Designing a small helical binder for a DUF721 domain protein

This site poses a problem of mixed chemistry. The target, a DUF721 domain-containing protein from unclassified Gammaproteobacteria, presents helices in which oily side chains lie among lysines, along with strands and loops bearing both charges. A binder has to cover nonpolar surface without stranding charged groups away from water. All structures and rankings here are computed, and none reflects a measured affinity.

Target sequence: MIRKNPSSISKILNSKLGKMSNLIKEINRHNKITSKIKGLLPKEDADHLVDANISKDGTLILLVDSSEWAARIRYIAPDLVKKKIIVKVLPQKN

Starting binder, 80 residues: LDIEEAFKELFKSGELDWIYPKVREYYKELRETLREIKSAATSPRARREAKKFQKYLIKAARLLDKRIREIVRKYRRRNQ

A model of the two together, with the target as the first chain:
């Protein structure tokens, strides 16, 4: 008789569920933080924000779609949030 | 929902892996996990459990796909 052990299936689900749950939580956290920061920014600046996240040390990391908009957001954001802020730009393809 | 196509385009260069750490490897693990569960799901009870897990993973994939498509659009605009 060839059958899988029920506890083997439970082990597979438990070990993989944690990783997938962490991914879902991470996506939801990024979406929530991004929406919140977009709500604080003027609309024209918000349209250029790609992603926002808070690192383990509490730093707000902003990803912006161009260097010029990143410069604007670096100037504006410290007045809007009481966190250390790092602004990054989407990589440019050469 | 075309999750694989969106990921193929996003991960050609690997330039956006750092936003969601190791998203490509998570999708590889997802496919491997589904294969393992399908192989192990030889009874009606095991198949029901696998189906519940698949629904959860599809929901996660849809959230990720939406986010990835937004990022790919902005990346393409910057690089046109």
């Amino acid at each position: 008789m060839i059958r899988k052990n029920p506890s083997s299936i439970s082990k597979i689900l438990n070990s993989k569920l944690g990783k997938m749950s962490n991914l879902i939580k991470e996506i939801n956290r990024h979406n929530k933080i991004t929406s919140k920061i977009k709500g604080l920014l003027p609309k024209e600046d918000a349209d250029h924000l790609v992603d926002a996240n808070i690192s383990k040390d509490g730093t707000l990391i902003l990803l912006v779609d161009s260097s010029e908009w990143a410069a604007r957001i670096r100037y504006i954001a410290p007045d809007l949030v009481k966190k250390k802020i790092i602004v990054k730009v989407l990589p440019q393809k050469n | 929902l075309d999750i694989e196509e969106a990921f193929k385009e996003l991960f050609k260069s690997g330039e956006l892996d750092w936003i969601y750490p190791k998203v490509r490897e998570y999708y590889k693990e997802l496919r491997e996990t589904l294969r393992e569960i399908k192989s192990a799901a030889t009874s009606p009870r095991a198949r029901r459990e696998a189906k519940k897990f698949q629904k959860y993973l599809i929901k996660a994939a849809r959230l990720l796909d939406k986010r990835i498509r937004e990022i790919v659009r902005k990346y393409r605009r910057r690089n046109q």

Each mutant is made from, and compared with, the best design so far, called the parent. Changed residues belong to the binder, and the residues they touch belong to the target.

The first mutant changes glutamate 15 to glycine, glutamate 29 to leucine, glutamate 36 to isoleucine and serine 39 to glutamate. The starting design has no reliable placement, so their old contacts are unknown. The mutant ranks better and becomes the parent. Leu29 packs on the target's Lys19 and Met20, and Ile36 on Ile12 and Leu13, while Gly15 and Glu39 only graze the target. Replacing acids with hydrocarbon probably suits this oily helix, though no change is tested alone.

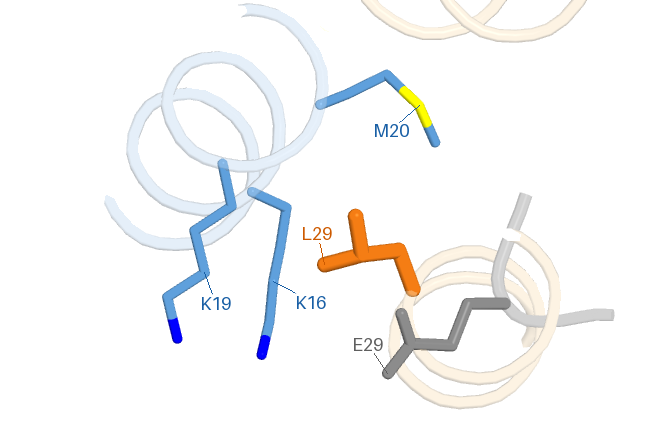
Glutamate 29 to leucine beside Lys16, Lys19 and Met20, with the old side chain gray, the new one orange and target residues blue. Each close-up shows one of several predicted models, with close polar atoms joined by dashes; only those that persist from model to model count as bonds in the text.

Next come leucine 29 to glutamine, glutamate 32 to arginine and arginine 78 to tyrosine. Leu29 rests on Lys19 and Met20, Glu32 forms a salt bridge with Lys16, and Arg78 lies against Asp65, Ser66 and Gln92. This combination ranks far worse, with no dependable pose. Plausibly, glutamine is too polar for Met20 and Arg32 repels Lys16.

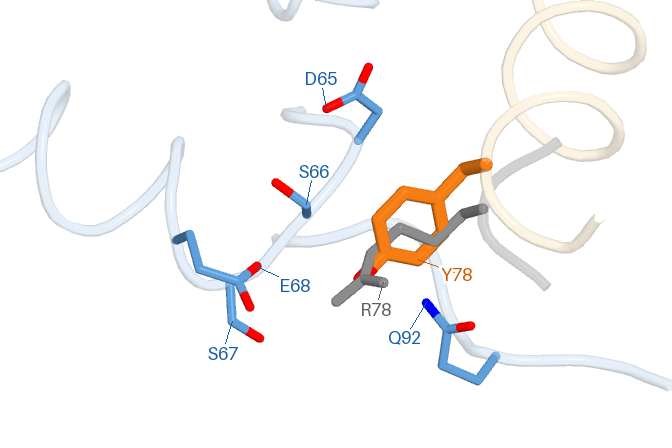
Arginine 78 to tyrosine near target residues Asp65, Ser66 and Gln92.

Another mutant changes glutamate 5 to valine, arginine 45 to isoleucine, alanine 50 to serine and leucine 64 to alanine. Glu5 has no lasting contact, Arg45 meets Ser10, Ala50 brushes Leu13 and Leu64 packs on Ile27. It ranks far worse and cannot be placed confidently. Lost packing against Ile27 is one possible cause.

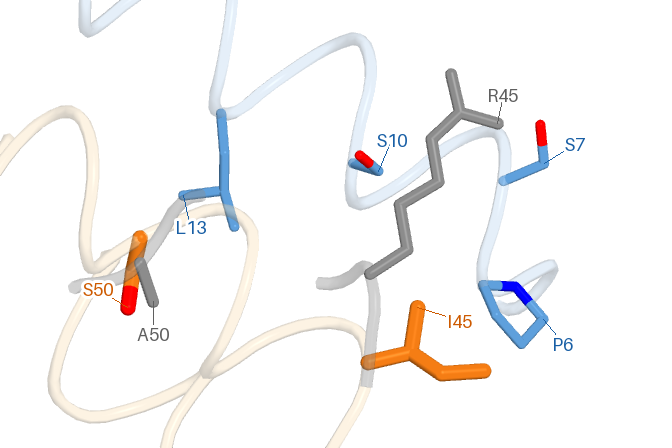
Arginine 45 to isoleucine and alanine 50 to serine near the target's Pro6, Ser10 and Leu13, overlaid on the parent's pose.

Arginine 35 to valine, isoleucine 36 to methionine, arginine 67 to histidine and arginine 78 to lysine follow. Arg35 is free, Ile36 covers Ile12 and Leu13, Arg67 bonds to Asn31, Asp51 and the Val50 backbone, and Arg78 hydrogen-bonds to Gln92 and the Asp65 backbone. The result ranks far worse, without a trustworthy pose. Short, mostly neutral histidine may be unable to keep the salt bridge to Asp51.

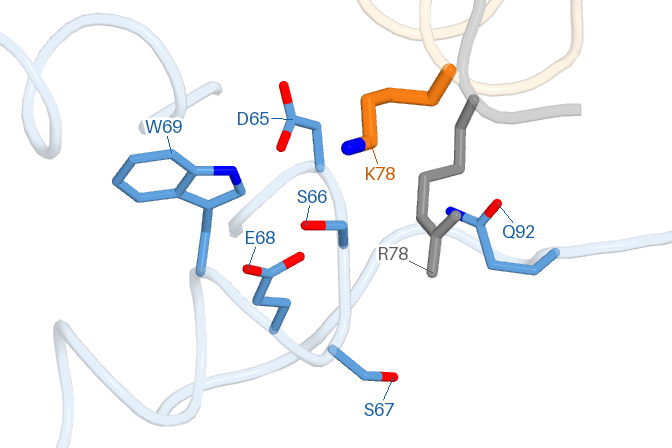
Arginine 78 to lysine near the target's Asp65, Ser66 and Gln92.

Alanine 46 to valine is then paired with arginine 67 to lysine. Ala46 scarcely reaches Ile9 and Leu13, while Arg67 holds its polar network around Asp51. The pair ranks better and is carried forward. Val46 packs on Ile9 and Leu13, and Lys67 keeps the Asp51 salt bridge. The binder's Leu16 also settles on Asp51 and Leu63, and its Trp18 hydrogen-bonds to Asp51. Valine probably fills space that alanine leaves empty, although either change could contribute.

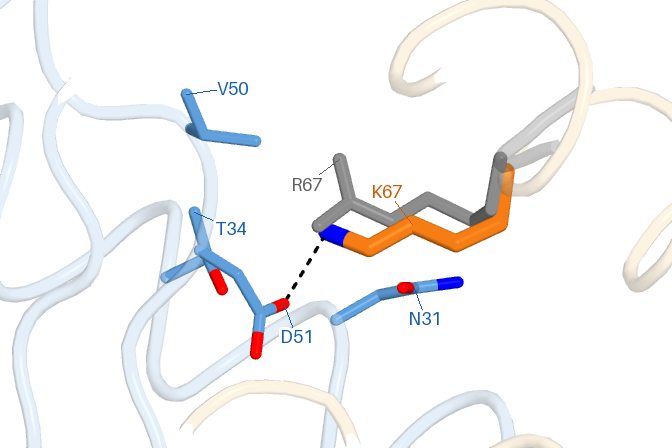
Arginine 67 to lysine among target residues Asn31, Thr34, Val50 and Asp51.

The next changes are leucine 29 to lysine, alanine 40 to phenylalanine, lysine 74 to arginine and arginine 78 to lysine. In the parent, Leu29 contacts Lys19 and Met20, Ala40 meets Ile9, Lys74 bonds to the Asp47 and Leu49 backbone, and Arg78 to that of Asp65. The mutant ranks far worse, and its placement is uncertain. Lys29 would put like charge beside Lys19, and Phe40 may crowd Ile9.

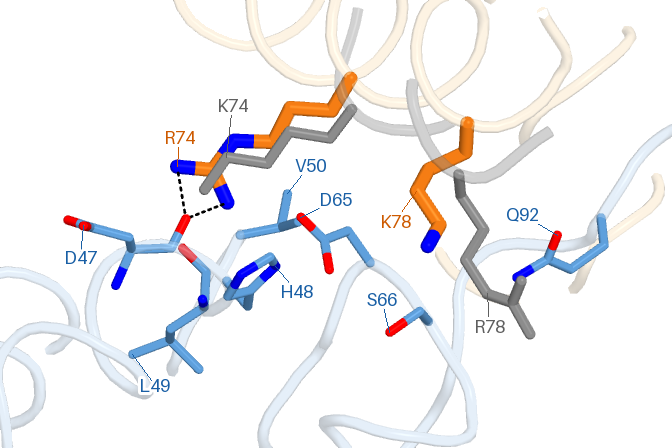
Lysine 74 to arginine and arginine 78 to lysine near the target's Asp47, Leu49, Asp65 and Gln92.

Glutamate 9 to phenylalanine comes with serine 43 to glycine and lysine 74 to proline. Glu9 has no steady partner, Ser43 touches Pro6, and Lys74 makes its backbone bonds close to the like-charged Lys38. Together they rank worse. Phe9 reaches Pro91 and Pro74 meets Asp65 and Leu90, but Gly43 loses contact. Proline cannot donate lysine's hydrogen bonds and may distort the helix.

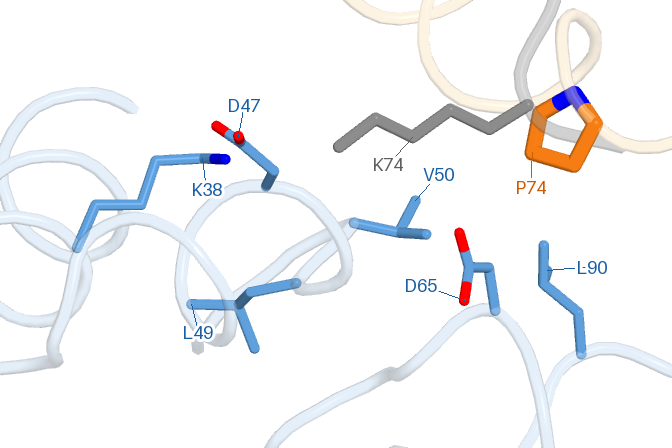
Lysine 74 to proline near the target's Lys38, Asp47, Leu49, Asp65 and Leu90.

A further mutant changes leucine 16 to phenylalanine, tyrosine 75 to phenylalanine and asparagine 79 to aspartate. Leu16 lies on Asp51 and Leu63, Tyr75 on Pro91, and Asn79 on Gln92 and Lys93. It ranks worse. Phe16 keeps only Leu63, Phe75 skims Leu90 and Pro91, and Asp79 loses Gln92 and a hydrogen bond to the Lys93 backbone. The cost may be a general loosening.

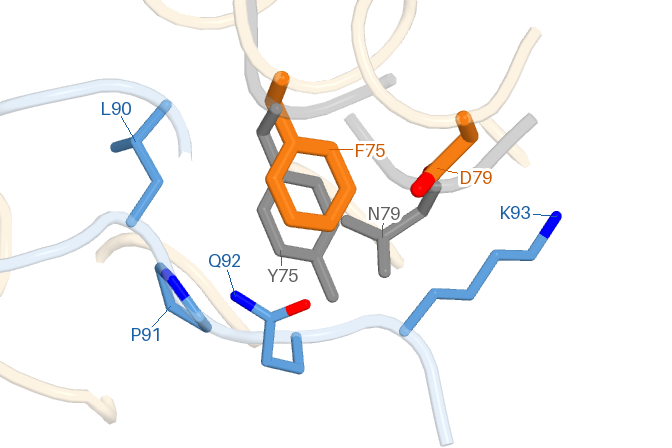
Tyrosine 75 to phenylalanine and asparagine 79 to aspartate beside the target's Leu90, Pro91, Gln92 and Lys93.

Serine 13 to glutamate, lysine 22 to alanine and glutamate 49 to leucine come next. Ser13 grazes Leu63, Lys22 contacts Leu23 and Ile27 and pairs with Glu26, and Glu49 lies on Leu13. This mutant ranks better and takes over as parent. Glu13 forms a salt bridge with Lys88, Leu49 spreads across Ser10, Leu13 and Asn14, and Ala22 hardly touches Leu23. Leucine is likely a more natural neighbour for the target's Leu13 than an acid is.

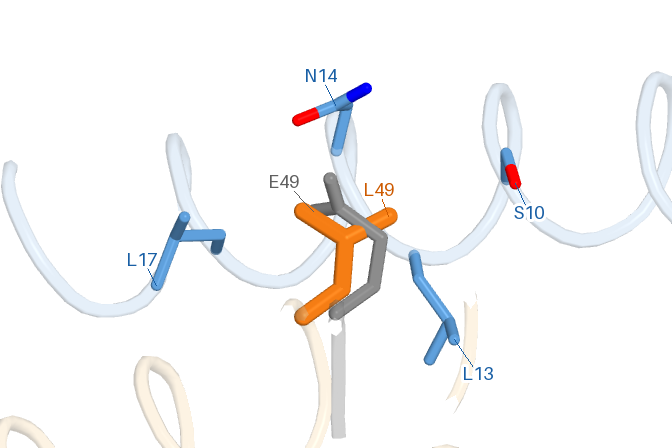
Glutamate 49 to leucine against target residues Ser10, Leu13, Asn14 and Leu17.

The following mutant carries glutamate 13 to glutamine, tryptophan 18 to glutamine and tyrosine 56 to phenylalanine. Glu13 pairs with Lys88, Trp18 packs on Ile27 and His30 while bonding to Asp51, and Tyr56 covers Leu17, Met20, Ser21 and Ile24. It ranks far worse. Phe56 keeps the same neighbours, but Gln13 loses the salt bridge and Gln18 has no steady contact. The missing tryptophan ring is the main suspect.

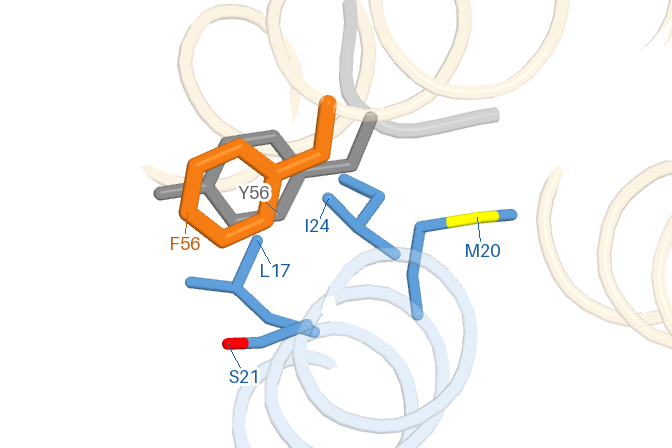
Tyrosine 56 to phenylalanine beside the target's Leu17, Met20, Ser21 and Ile24.

Valine 46 to aspartate is combined with leucine 64 to threonine and tyrosine 75 to tryptophan. Val46 sits on Ile9 and Leu13, Leu64 on Ile27, and Tyr75 at the edge of Leu90 and Pro91. The design ranks far worse, with no convincing pose. Polar groups at two oily contacts are the likely trouble, especially the charged Asp46.

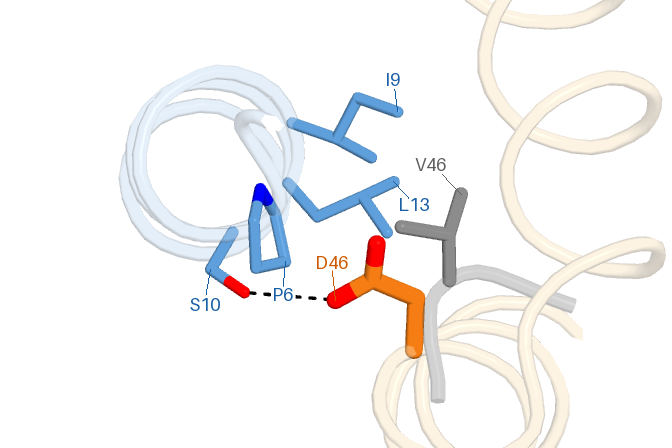
Valine 46 to aspartate near the target's Pro6, Ile9, Ser10 and Leu13.

Then come leucine 10 to valine, leucine 16 to histidine and leucine 64 to phenylalanine. These leucines touch Leu90 and Pro91, Asp51 and Leu63, and Ile27, respectively. The mutant ranks far worse. Val10 nearly loses its contacts and His16 has no steady partner, although Phe64 reaches Leu23 as well as Ile27. Lost packing at binder position 16 may matter, as may the bulk of Phe64.

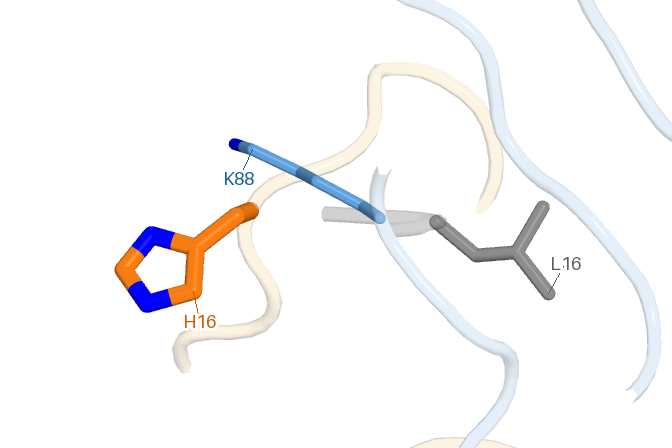
Leucine 16 to histidine with the target's Lys88, the parent overlaid on the new pose.

Another set is leucine 29 to valine, glutamate 32 to aspartate, valine 46 to isoleucine and lysine 59 to arginine. The old residues contact Lys19 and Met20, Lys16, Ile9 and Leu13, and Ile24, respectively. It ranks worse. All those contacts survive, with Val29 adding Lys16 and Ile46 adding Ser10, so the contacts do not explain the decline.

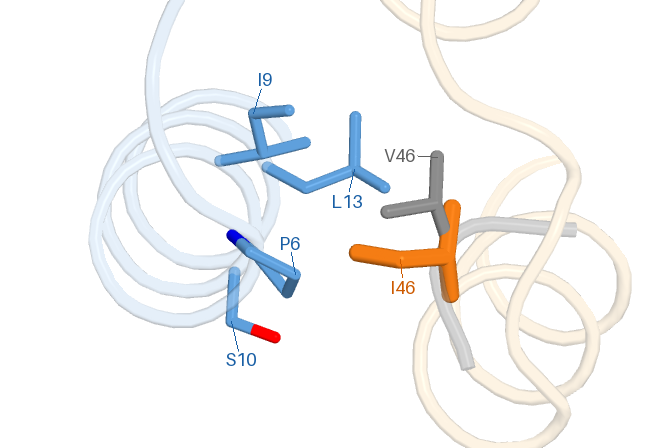
Valine 46 to isoleucine near the target's Pro6, Ile9, Ser10 and Leu13.

Aspartate 2 to leucine accompanies glutamate 13 to aspartate. Asp2 is off the interface, and Glu13 pairs with Lys88. The ranking is about level, and the parent stays. Leu2 remains free and the shorter Asp13 only brushes Lys88, suggesting that this salt bridge is dispensable.

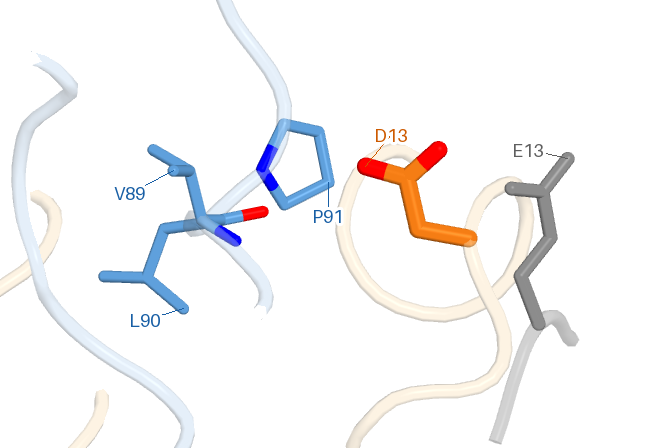
Glutamate 13 to aspartate near the target's Val89, Leu90 and Pro91, the parent overlaid on the new pose.

The next mutant changes glutamate 9 to tyrosine, tryptophan 18 to glutamate and lysine 52 to arginine. Glu9 grazes Pro91, Trp18 engages Ile27, His30 and Asp51, and Lys52 packs on Leu17. It ranks far worse. Tyr9 gains backbone hydrogen bonds to Gln92 and Lys93, but Glu18 makes no lasting contact and Arg52 loosens from Leu17. Glutamate lacks tryptophan's broad surface and may be repelled by Asp51.

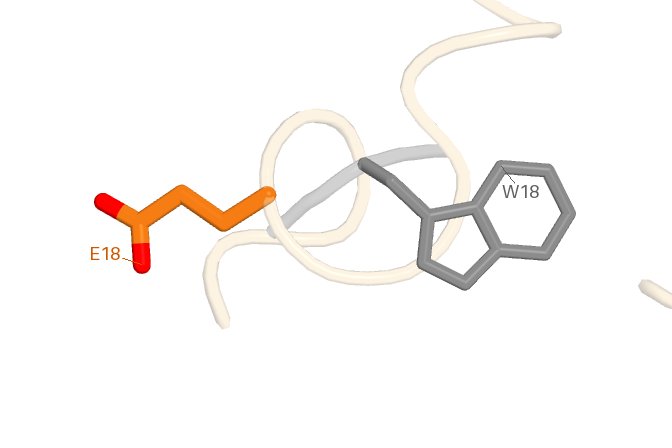
Tryptophan 18 to glutamate, the parent overlaid on the new pose, with no target residue close enough to draw.

Leucine 10 to glutamine, leucine 16 to isoleucine and tyrosine 75 to glutamine follow. Leu10 and, lightly, Tyr75 touch Leu90 and Pro91, while Leu16 rests on Asp51 and Leu63. The mutant ranks about the same and is not kept. Gln10 loses contact, Ile16 preserves leucine's packing, and Gln75 meets Leu90 and bonds to the Pro91 backbone. That target loop appears to accept polar neighbours.

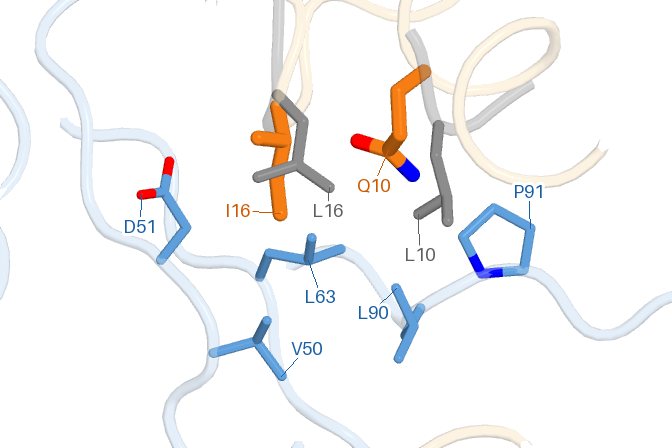
Leucine 16 to isoleucine and leucine 10 to glutamine near the target's Asp51, Leu63, Leu90 and Pro91.

Arginine 45 to glutamate is joined by tyrosine 56 to glutamate and leucine 57 to alanine. Arg45 touches Ser10, Tyr56 spans Leu17, Met20, Ser21 and Ile24, and Leu57 skims Met20. This set ranks better and becomes the parent. Glu56 still packs on Leu17, Met20 and Ile24 and now hydrogen-bonds to Ser21, while Glu45 and Ala57 make only glancing contacts. The new bond may help, as may added negative charge facing a lysine-rich target.

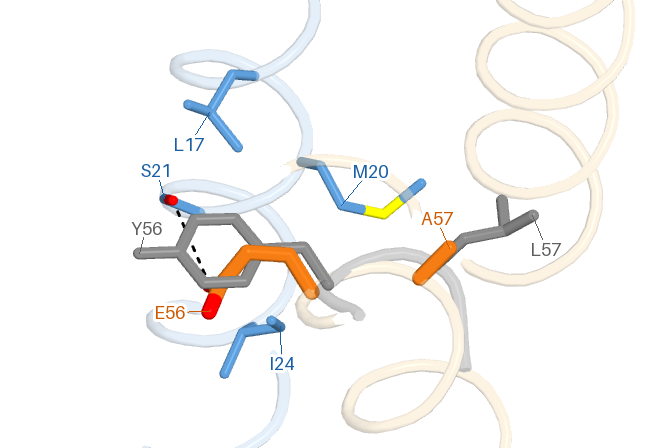
Tyrosine 56 to glutamate and leucine 57 to alanine beside the target's Leu17, Met20, Ser21 and Ile24.

Glutamate 39 to alanine is paired with arginine 78 to tyrosine. Glu39 brushes Met1 and Ile2, and Arg78 lies on Ser66 and Gln92. The ranking is essentially unchanged, so the parent stands. Ala39 loses contact, while Tyr78 packs on His48, Asp65 and Ser66 and hydrogen-bonds to His48. This tolerance suggests that the earlier Tyr78 mutant suffers mainly from its changes at binder positions 29 and 32, though the parents differ.

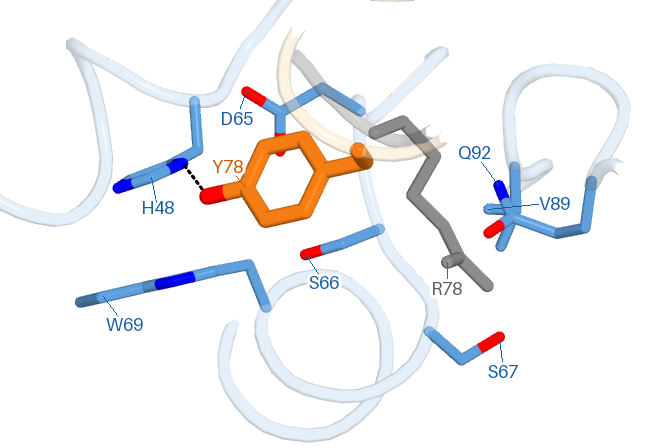
Arginine 78 to tyrosine near the target's His48, Asp65, Ser66 and Gln92.

The best design overall is the mutant that introduces Glu45, Glu56 and Ala57. It ranks far better than the start and has a confidently predicted interface.

Final binder: LDIEEAFKELFKEGGLDWIYPAVREYYKLLRETLRIIKEAATSPEVRRLAKKFQKEAIKAARLLDKKIREIVRKYRRRNQ

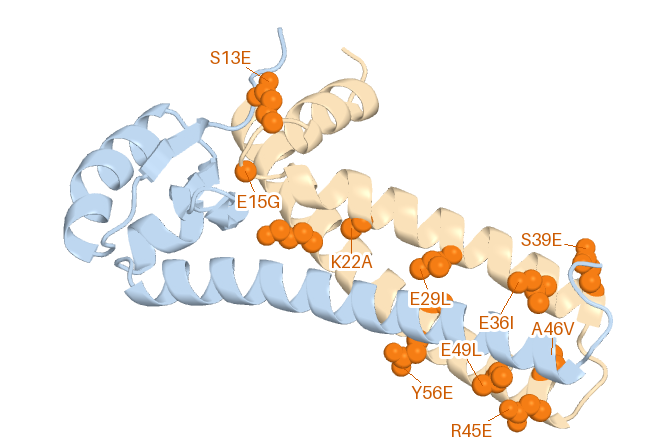
The final complex, with the target pale blue, the binder pale orange and side chains that differ from the start as orange spheres.

The predictions favor a nonpolar face along the target's helical stretch from Ile9 to Ile27, though every inference rests on grouped changes. On the binder, that means Val46, Ile36 and Leu49 around the target's Leu13, Leu29 and Phe53 against Met20, and Leu64 against Ile27, with a small Ala40 beside Ile9. Binder position 18 favors tryptophan, which joins packing on Ile27 and His30 to a hydrogen bond with Asp51. Position 16 favors leucine or isoleucine against the target's Leu63.

The favored polar residues on the binder have specific partners: Glu32 with Lys16, Glu56 with Ser21, Lys67 with Asp51, and Lys74 with the Asp47 and Leu49 backbone. Binder positions 10, 13, 39, 75 and 78 allow some variation. The predictions argue against polar replacements at binder positions 18, 29, 46 and 64, rings at 16, proline at 74 and positive charge facing the target's Lys16 or Lys19. Extra contacts alone do not ensure a better ranking.